The target is agmatine deiminase from the Terrabacteria group, possibly a single domain of it: MYLGWFDDNPKKSASLKITEAIDAYMDRFKTRPNVVLVNEADCAEINGVKVRPEGYIRRNNFWVGWEDAARV

The starting design is an 84-residue minibinder: GSVVVLPYPEEVDGDREDRIAEEALRRAREELGIRSPVLIVALYNPRGRPLGVAFYFENLPEDELERFAEAFERIRREVAEEMQ

Predicted complex (target, then binder):
């Protein structure tokens, strides 16, 4: 199961929004995620997590999860 | 691929609703014979409040997606009653 995080605050960077989404995932699911699915305009580099743009993710939406393909 | 979003009509317990949603997804796919890969997404706002559930199906036709949404909502209520 992914955690979906919507944050349209224009004063927050994509990196901050992604970091907060990862924190929410860990608080909710008690495990570390390895991937965040994002809009191509919301990409950022996060240590230890693959940030992957996907065409079905709208701007300001962040889907945090764990995938076998992202374990590298 | 196609995304469907099913908002909660009222405030819910996120842990309970996530378990209900996973079981309801399993039953709905079995009932409809759906074999398409699916992502299930628990939706939250920045305050950590549960908003609903979303599904991304890679290869599901739109008419089957509509049937899935209807079956999922019915089964979600059934599972919720069983878990009381």
């Amino acid at each position: 199961m992914y955690l979906g995080w919507f944050d349209d605050n224009p004063k927050k960077s994509a990196s901050l929004k992604i970091t907060e989404a990862i924190d929410a995932y860990m608080d909710r699911f008690k495990t570390r995620p390895n991937v965040v699915l994002v809009n191509e305009a919301d990409c950022a580099e996060i240590n230890g997590v693959k940030v992957r743009p996907e065409g079905y993710i709208r701007r300001n939406n962040f889907w945090v999860g764990w995938e076998d393909a992202a374990r590298v | 691929g196609s995304v469907v979003v099913l908002p909660y009509p009222e405030e819910v317990d996120g842990d309970r609703e996530d378990r209900i949603a996973e079981e309801a997804l399993r039953r709905a796919r079995e009932e409809l014979g759906i074999r398409s890969p699916v992502l299930i997404v628990a939706l939250y706002n920045p305050r950590g409040r549960p908003l609903g559930v979303a599904f991304y199906f890679e290869n599901l036709p739109e008419d089957e997606l509509e049937r899935f949404a209807e079956a999922f909502e019915r089964i979600r209520r059934e599972v919720a009653e069983e878990m009381q």

The site is an exposed strand edge running from target Tyr2 to Phe6. The binder's second strand pairs with it through backbone hydrogen bonds from Ile40, Ala42 and Tyr44. On one side, the binder's sheet meets the aromatic rings of target Tyr2, Tyr56 and Trp63. On the other, its first helix lies against target Met1 and Arg28.

All structures and effects described here come from computation, not experiment. Each variant alters the binder and is compared with the baseline, the best design up to that point.

## Variant 1: position 41

With Val41 changed to Gln, predicted binding appears diminished. Val41 sits in the pairing strand, against target Tyr2 and Trp63, whereas the glutamine variant cannot be placed reliably on the target. A polar amide is probably a poor replacement for a compact hydrocarbon between these rings.

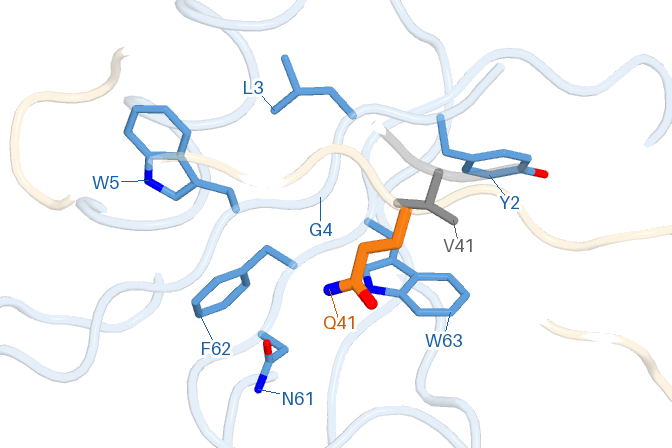
Val41 to Gln is overlaid on the earlier pose, with the old side chain gray, the new one orange, and target residues including Tyr2 and Trp63 blue. In every panel, a dashed line is a polar contact in that particular model; the description keeps to bonds found in a majority of the models.

## Variant 2: position 43

It seems that Leu43 to Phe, placed in the baseline, is unfavorable to predicted binding. The leucine rests on target Gly4, which has no side chain and so offers only backbone. The variant has no dependable bound structure, but a rigid ring may fit this surface less readily. The starting design remains the baseline.

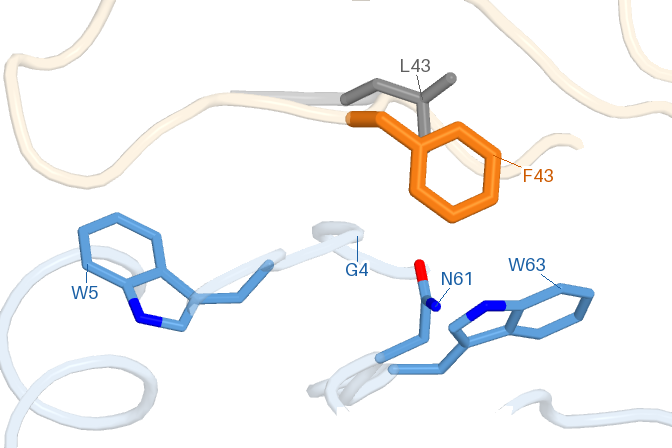
Leu43 to Phe is shown with target Gly4, Trp5, Asn61 and Trp63.

## Variant 3: positions 5 and 18

For predicted binding, Val5 to Glu together with Asp18 to Glu is highly beneficial. Val5, in the binder's first strand, has no consistent partner, while Glu5 forms a salt bridge with target Arg58. In the helix, Glu18 keeps both of the aspartate's interactions, packing against target Met1 and pairing with target Arg28.

Some contacts fall away: binder Gly14 loses its backbone hydrogen bond to target Arg28, binder Tyr44 no longer packs against that arginine, and binder Leu43 loosens from target Gly4. The new charge pair is a plausible source of the gain, although the longer reach of Glu18 may also matter. Both substitutions enter the baseline.

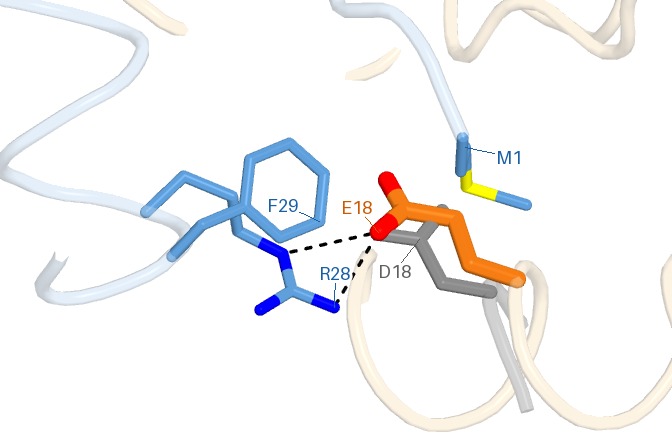
Asp18 to Glu is shown with target Met1, Arg28 and Phe29.

## Variant 4: positions 15 and 18

This variant combines Asp15 to Tyr with Glu18 to Val, and is predicted to bind far more weakly than the baseline. Both helix acids form salt bridges with target Arg28, and Glu18 also lies against target Met1. No reliable complex emerges after the exchange. Leaving the arginine without either acidic partner is a likely cause, though the two effects cannot be separated.

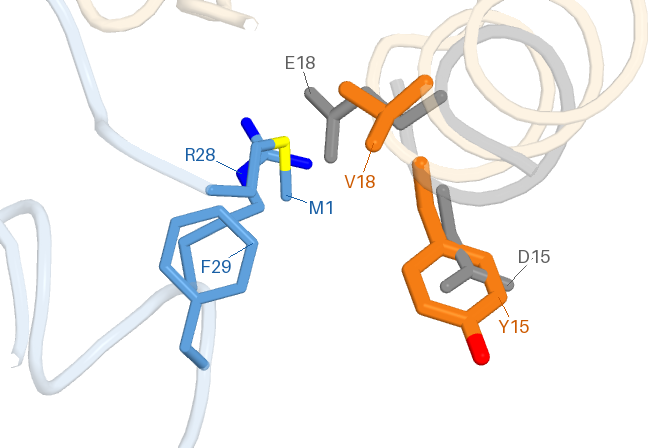
Asp15 to Tyr and Glu18 to Val appear with target Met1, Arg28 and Phe29.

## Variant 5: positions 15 and 42

In the presence of Asp15 to Leu and Ala42 to Leu, modelled binding appears greatly diminished. Leu15 still touches target Arg28 but cannot form a salt bridge. Leu42 retains the contact with target Met1 and the backbone hydrogen bonds to target Tyr2 and Gly4, while binder Pro46 loses a contact with target Phe6. Extra bulk at position 42 may disturb the paired strands, but neither substitution is tested alone.

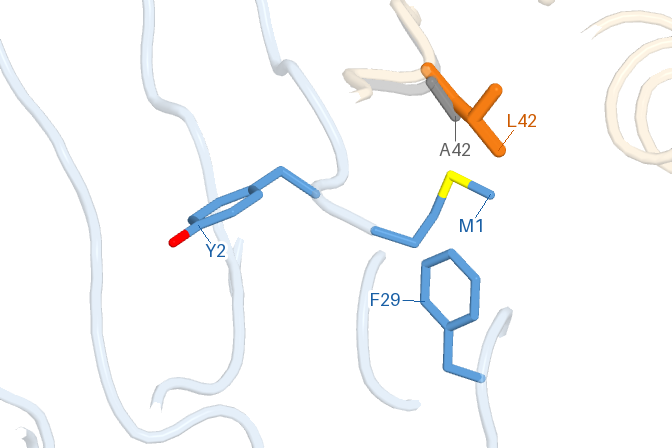
Ala42 to Leu is shown with target Met1, Tyr2 and Phe29.

## Variant 6: position 39

Placed in the baseline, Leu39 to Trp seems strongly unfavorable to computed binding. Leu39 lies against target Tyr2 near the beginning of the pairing strand. With tryptophan there, the binder's position becomes uncertain, which suggests that the large indole is hard to accommodate beside the tyrosine.

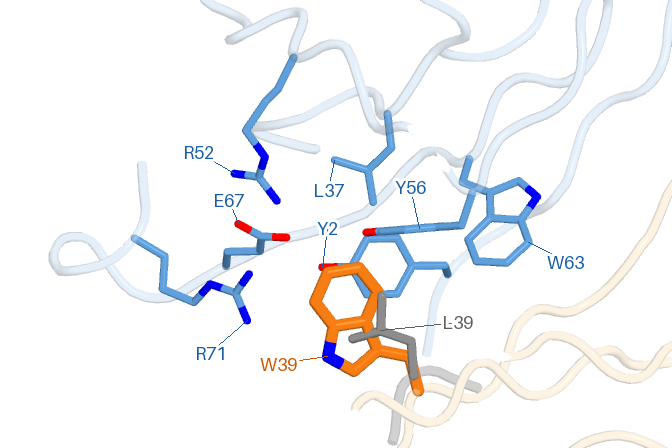
Leu39 to Trp appears among target residues including Tyr2, Leu37 and Trp63.

## Variant 7: positions 15 and 41

For predicted binding, the pairing of Asp15 to Trp with Val41 to Ile is severely detrimental. Trp15 keeps contact with target Arg28 without the charge pair, and Ile41 meets target Tyr2 and Trp63 just as valine does. Binder Pro46 again separates from target Phe6. Both new side chains are larger, so either could shift the fit, but the contacts do not show which is responsible.

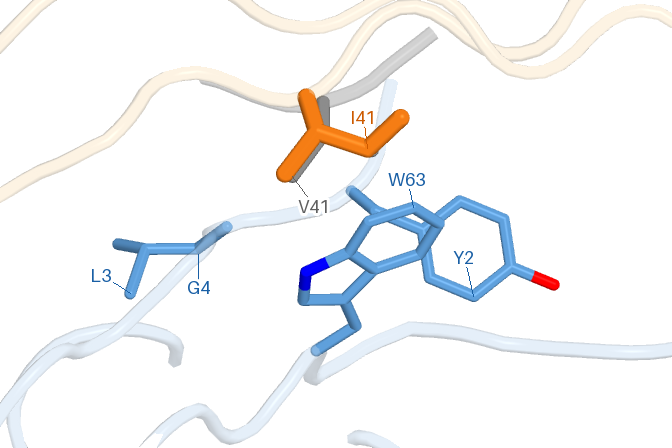
Val41 to Ile is shown with target Tyr2, Leu3, Gly4 and Trp63.

## Variant 8: positions 45 and 56

A binder carrying Asn45 to Glu and Tyr56 to Val is expected to bind much more weakly than the baseline. Position 45 only grazes target Trp5 and Phe6 with either side chain. In the binder's third strand, Val56 still reaches target Tyr56 and Trp63, but the packing around that tryptophan rearranges, with binder Ala54 gaining contact and binder Val3 losing it. Valine may cover the aromatic patch less well than tyrosine, and a cost from the new charge is also possible.

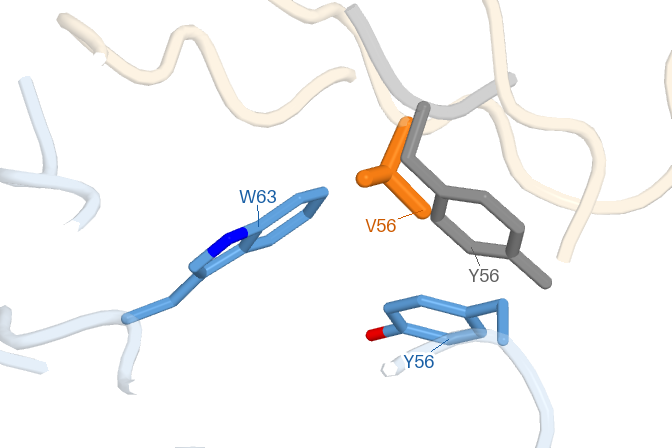
Binder Tyr56 to Val is shown with the target's own Tyr56 and Trp63.

## Variant 9: position 15

In the presence of Asp15 to Val, predicted binding appears enhanced. Valine gives up the salt bridge to target Arg28 but continues to pack against it. An arginine offers a hydrocarbon stem as well as a charged tip, and with binder Glu18 available to pair with the charge, nonpolar contact may be enough here.

Loss of this salt bridge alone is therefore unlikely to explain the earlier declines involving position 15. Val15 joins Glu5 and Glu18 in the baseline.

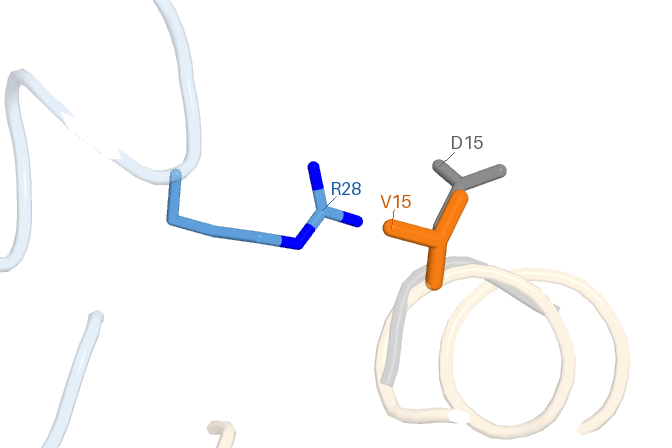
Asp15 to Val is shown beside target Arg28.

## Variant 10: position 43

It seems that Leu43 to Lys, placed in the new baseline, is very unfavorable to predicted binding. Both side chains make only glancing contact with target Gly4, so the contacts do not explain the decline. One possibility is that the lysine's charge is partly shielded from water without finding a partner.

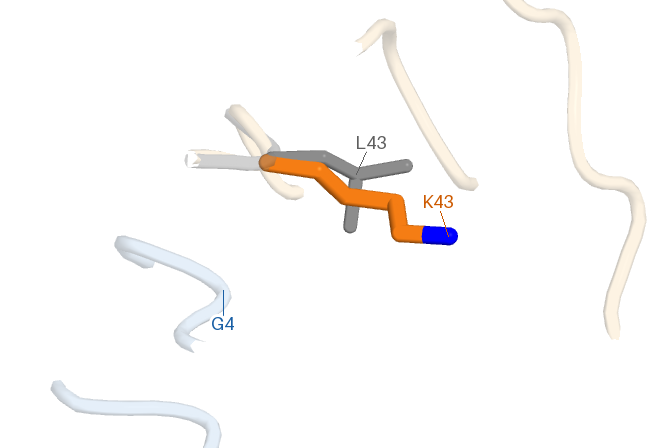
Leu43 to Lys is shown beside target Gly4.

## Variant 11: positions 41 and 42

For modelled binding, Val41 to Ile combined with Ala42 to Lys is highly detrimental. In the baseline, Val41 rests against target Tyr2 and Trp63, while Ala42 touches target Met1 and hydrogen-bonds to the backbone of target Tyr2 and Gly4. The variant yields no trustworthy arrangement. Enlarging adjacent residues may crowd the strand pairing, and the lysine also brings positive charge toward the region of target Arg28.

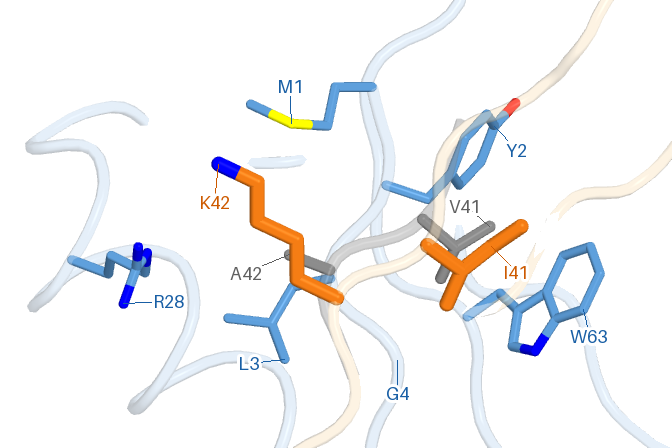
Val41 to Ile and Ala42 to Lys appear with target residues including Met1, Tyr2, Arg28 and Trp63.

## Variant 12: position 43

Leu43 to Phe is evaluated again, now in the current baseline, and this binder is predicted to bind far more weakly. The leucine only brushes target Gly4, yet phenylalanine once more leaves the complex poorly defined. A residue with little direct contact can evidently still matter, perhaps through the shape it gives the strand's surface.

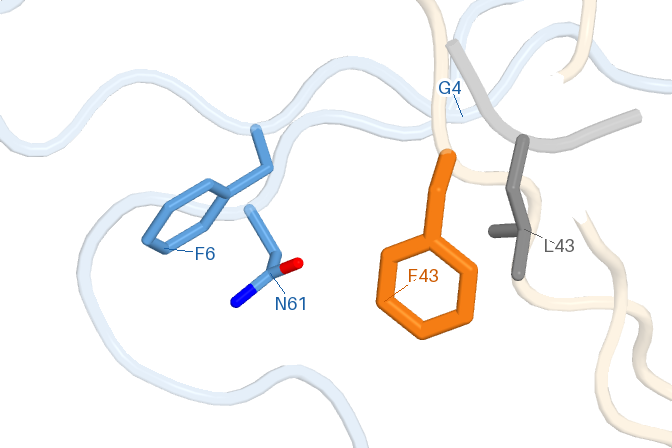
Leu43 to Phe is overlaid on the earlier pose, with target Gly4, Phe6 and Asn61.

## Variant 13: positions 3 and 42

With Val3 to Ser and Ala42 to Ser both present, computed binding appears sharply diminished. Val3 reaches from the binder's first strand to target Tyr56 and Trp63, but Ser3 makes no lasting contact. Ser42 preserves the contact with target Met1 and the backbone bonds to target Tyr2 and Gly4. Lost hydrophobic cover is the most visible explanation, although a hydroxyl beside the methionine could carry its own penalty.

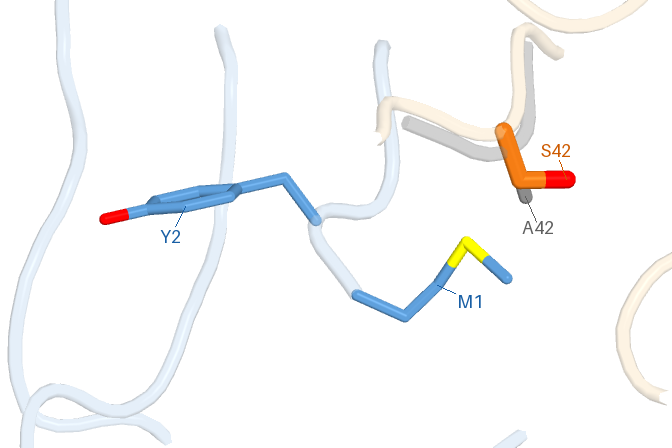
Ala42 to Ser is shown with target Met1 and Tyr2.

## Variant 14: position 45

Introduced into the baseline, Asn45 to Met seems strongly unfavorable to predicted binding. Asn45 ends the pairing strand and scarcely meets target Trp5 and Phe6, and the methionine variant cannot be positioned with confidence. Such light contacts do not account for so large an effect. The asparagine may instead help shape the turn into the following loop.

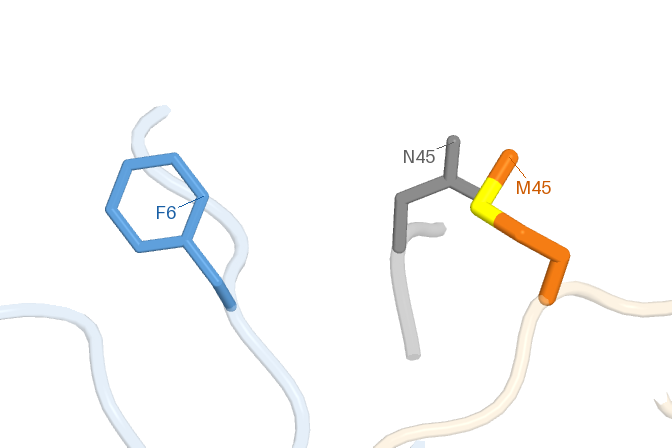
Asn45 to Met is overlaid on the earlier pose, beside target Phe6.

## Variant 15: positions 39 and 40

For predicted binding, Leu39 to Tyr with Ile40 to Met is very detrimental. Tyr39 keeps the contact with target Tyr2 and adds one with target Leu37. Met40, like isoleucine, lies against target Met1 and bonds to the backbone of target Tyr2, but binder Glu22 loses its contact with Met1. Altered packing around the target methionine may outweigh the added contact, or the ring at position 39 may itself fit poorly.

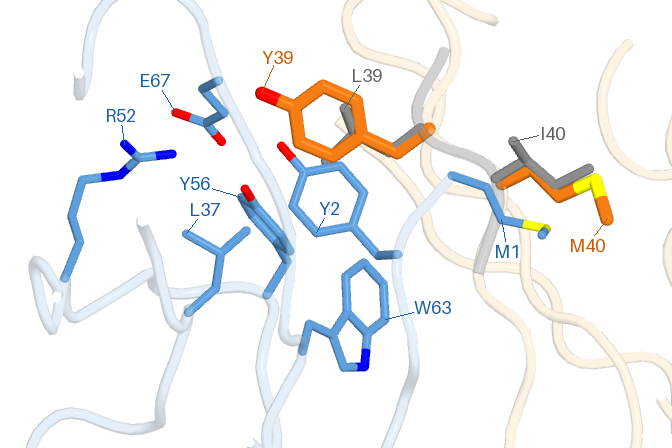
Leu39 to Tyr and Ile40 to Met appear with target residues including Met1, Tyr2 and Leu37.

## Variant 16: positions 41 and 45

This variant carries Val41 to Met and Asn45 to Ser, and is computed to bind much more weakly than the baseline. Val41 is seated against target Tyr2 and Trp63, while Asn45 skims target Trp5 and Phe6. What their replacements touch is unclear, because the modelled complex is unreliable. The result fits a preference for compact valine at position 41, but position 45 is also sensitive to change.

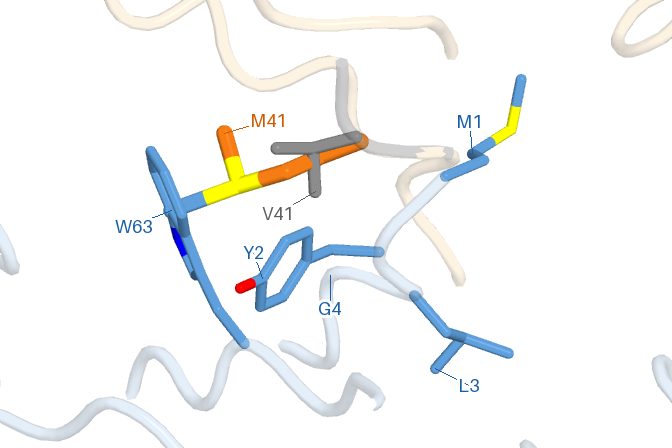
Val41 to Met is shown with target residues including Tyr2, Gly4 and Trp63.

## Variant 17: positions 15 and 46

In the presence of Val15 to Glu and Pro46 to Ser, predicted binding appears enhanced. Glu15 packs against target Arg28 as valine does, forming no salt bridge despite its charge. In the binder's loop, Pro46 touches target Phe6 and Asp7, whereas Ser46 touches target Trp5 and Asp7 and forms a backbone hydrogen bond with Phe6.

Proline lacks an amide hydrogen and restricts the backbone, so replacing it may let the strand pairing extend. The contribution of Glu15 cannot be separated from this, and both substitutions are carried forward.

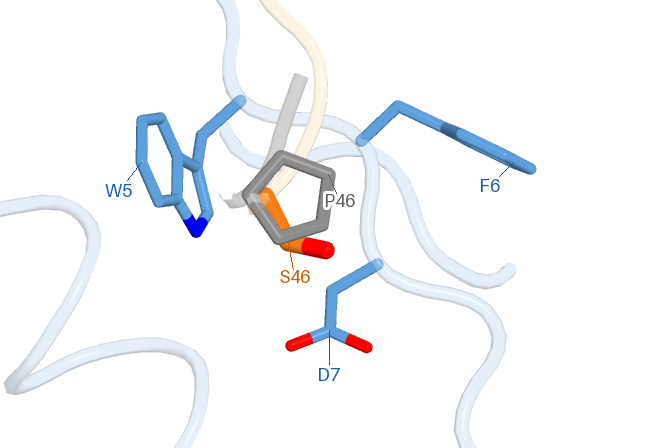
Pro46 to Ser is shown with target Trp5, Phe6 and Asp7.

## Variant 18: position 44

It seems that Tyr44 to Ile, placed in this baseline, is unfavorable to modelled binding. Both residues contact target Leu3 and Trp5 and make backbone hydrogen bonds with target Gly4 and Phe6. Binder Ala54 even gains a contact with target Trp63. Since no partner is lost, the difference may lie in how fully the broad tyrosine ring covers its neighbors.

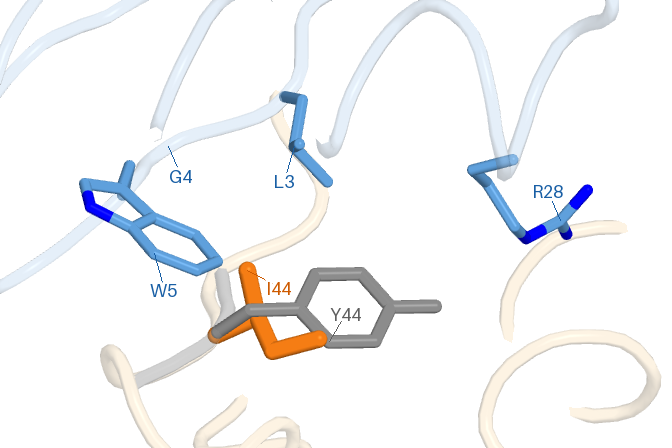
Tyr44 to Ile is shown with target Leu3, Gly4, Trp5 and Arg28.

## Variant 19: positions 40 and 43

For predicted binding, Ile40 to Met together with Leu43 to Tyr is detrimental. Met40 preserves the contact with target Met1 and the backbone bond to target Tyr2. Where Leu43 hardly reaches target Gly4 and Trp63, Tyr43 packs against both and hydrogen-bonds to the tryptophan. Binder Glu15 also gains a salt bridge with target Arg28.

These added contacts leave the decline unexplained. The ring may introduce strain, or flexible methionine may support the strand less well than branched isoleucine. Neither substitution is kept.

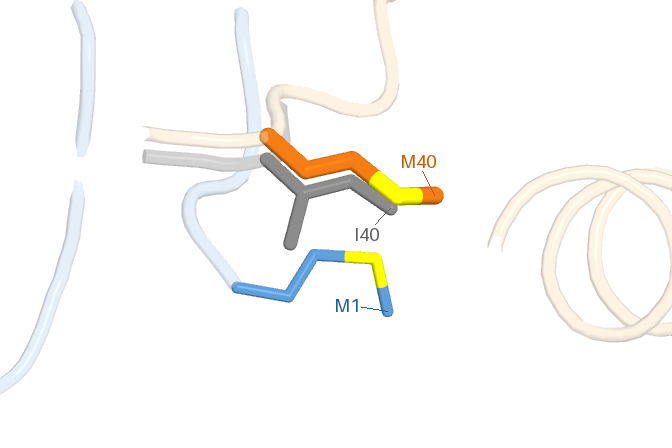
Ile40 to Met is shown beside target Met1.

## What the target favors

The best design is variant 17, which ranks far above the start and has a confidently predicted interface. Its net substitutions are Val5 to Glu, Asp15 to Glu, Asp18 to Glu and Pro46 to Ser.

Its sequence is: GSVVELPYPEEVDGEREERIAEEALRRAREELGIRSPVLIVALYNSRGRPLGVAFYFENLPEDELERFAEAFERIRREVAEEMQ

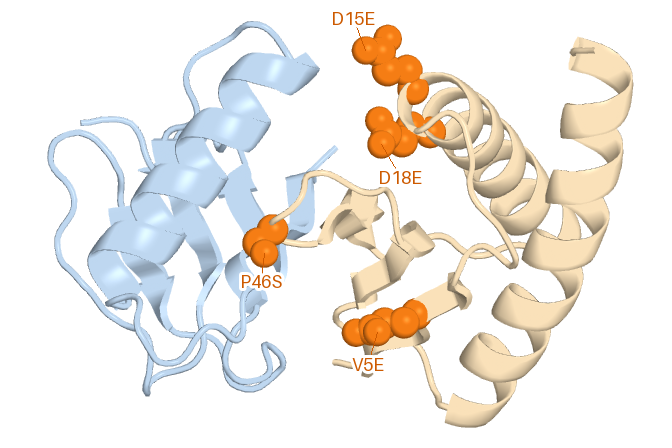
The final complex shows the target in pale blue and the binder in pale orange, with side chains that differ from the start as orange spheres.

The predictions favor a binder strand that pairs with target Tyr2, Gly4 and Phe6 through the backbones of Ile40, Ala42 and Tyr44, continued by Ser46 in place of proline. The target's aromatic patch is best covered by modest aliphatic side chains at binder Val3, Leu39 and Val41, together with the ring of binder Tyr56. On the other face, tyrosine at binder position 44 suits target Leu3 and Trp5.

Around this core, the predictions favor glutamates at binder positions 5 and 18, opposite target Arg58 and Arg28, with binder Glu22 resting against target Met1. Binder position 15 needs no salt bridge, and both valine and glutamate occur there in improved designs.

The predictions weigh against variants that enlarge binder residues 39, 41 or 42, put polar groups on the aromatic patch, or remove both acids facing target Arg28. They also favor keeping binder Leu43 and Asn45, even though these residues touch the target only lightly.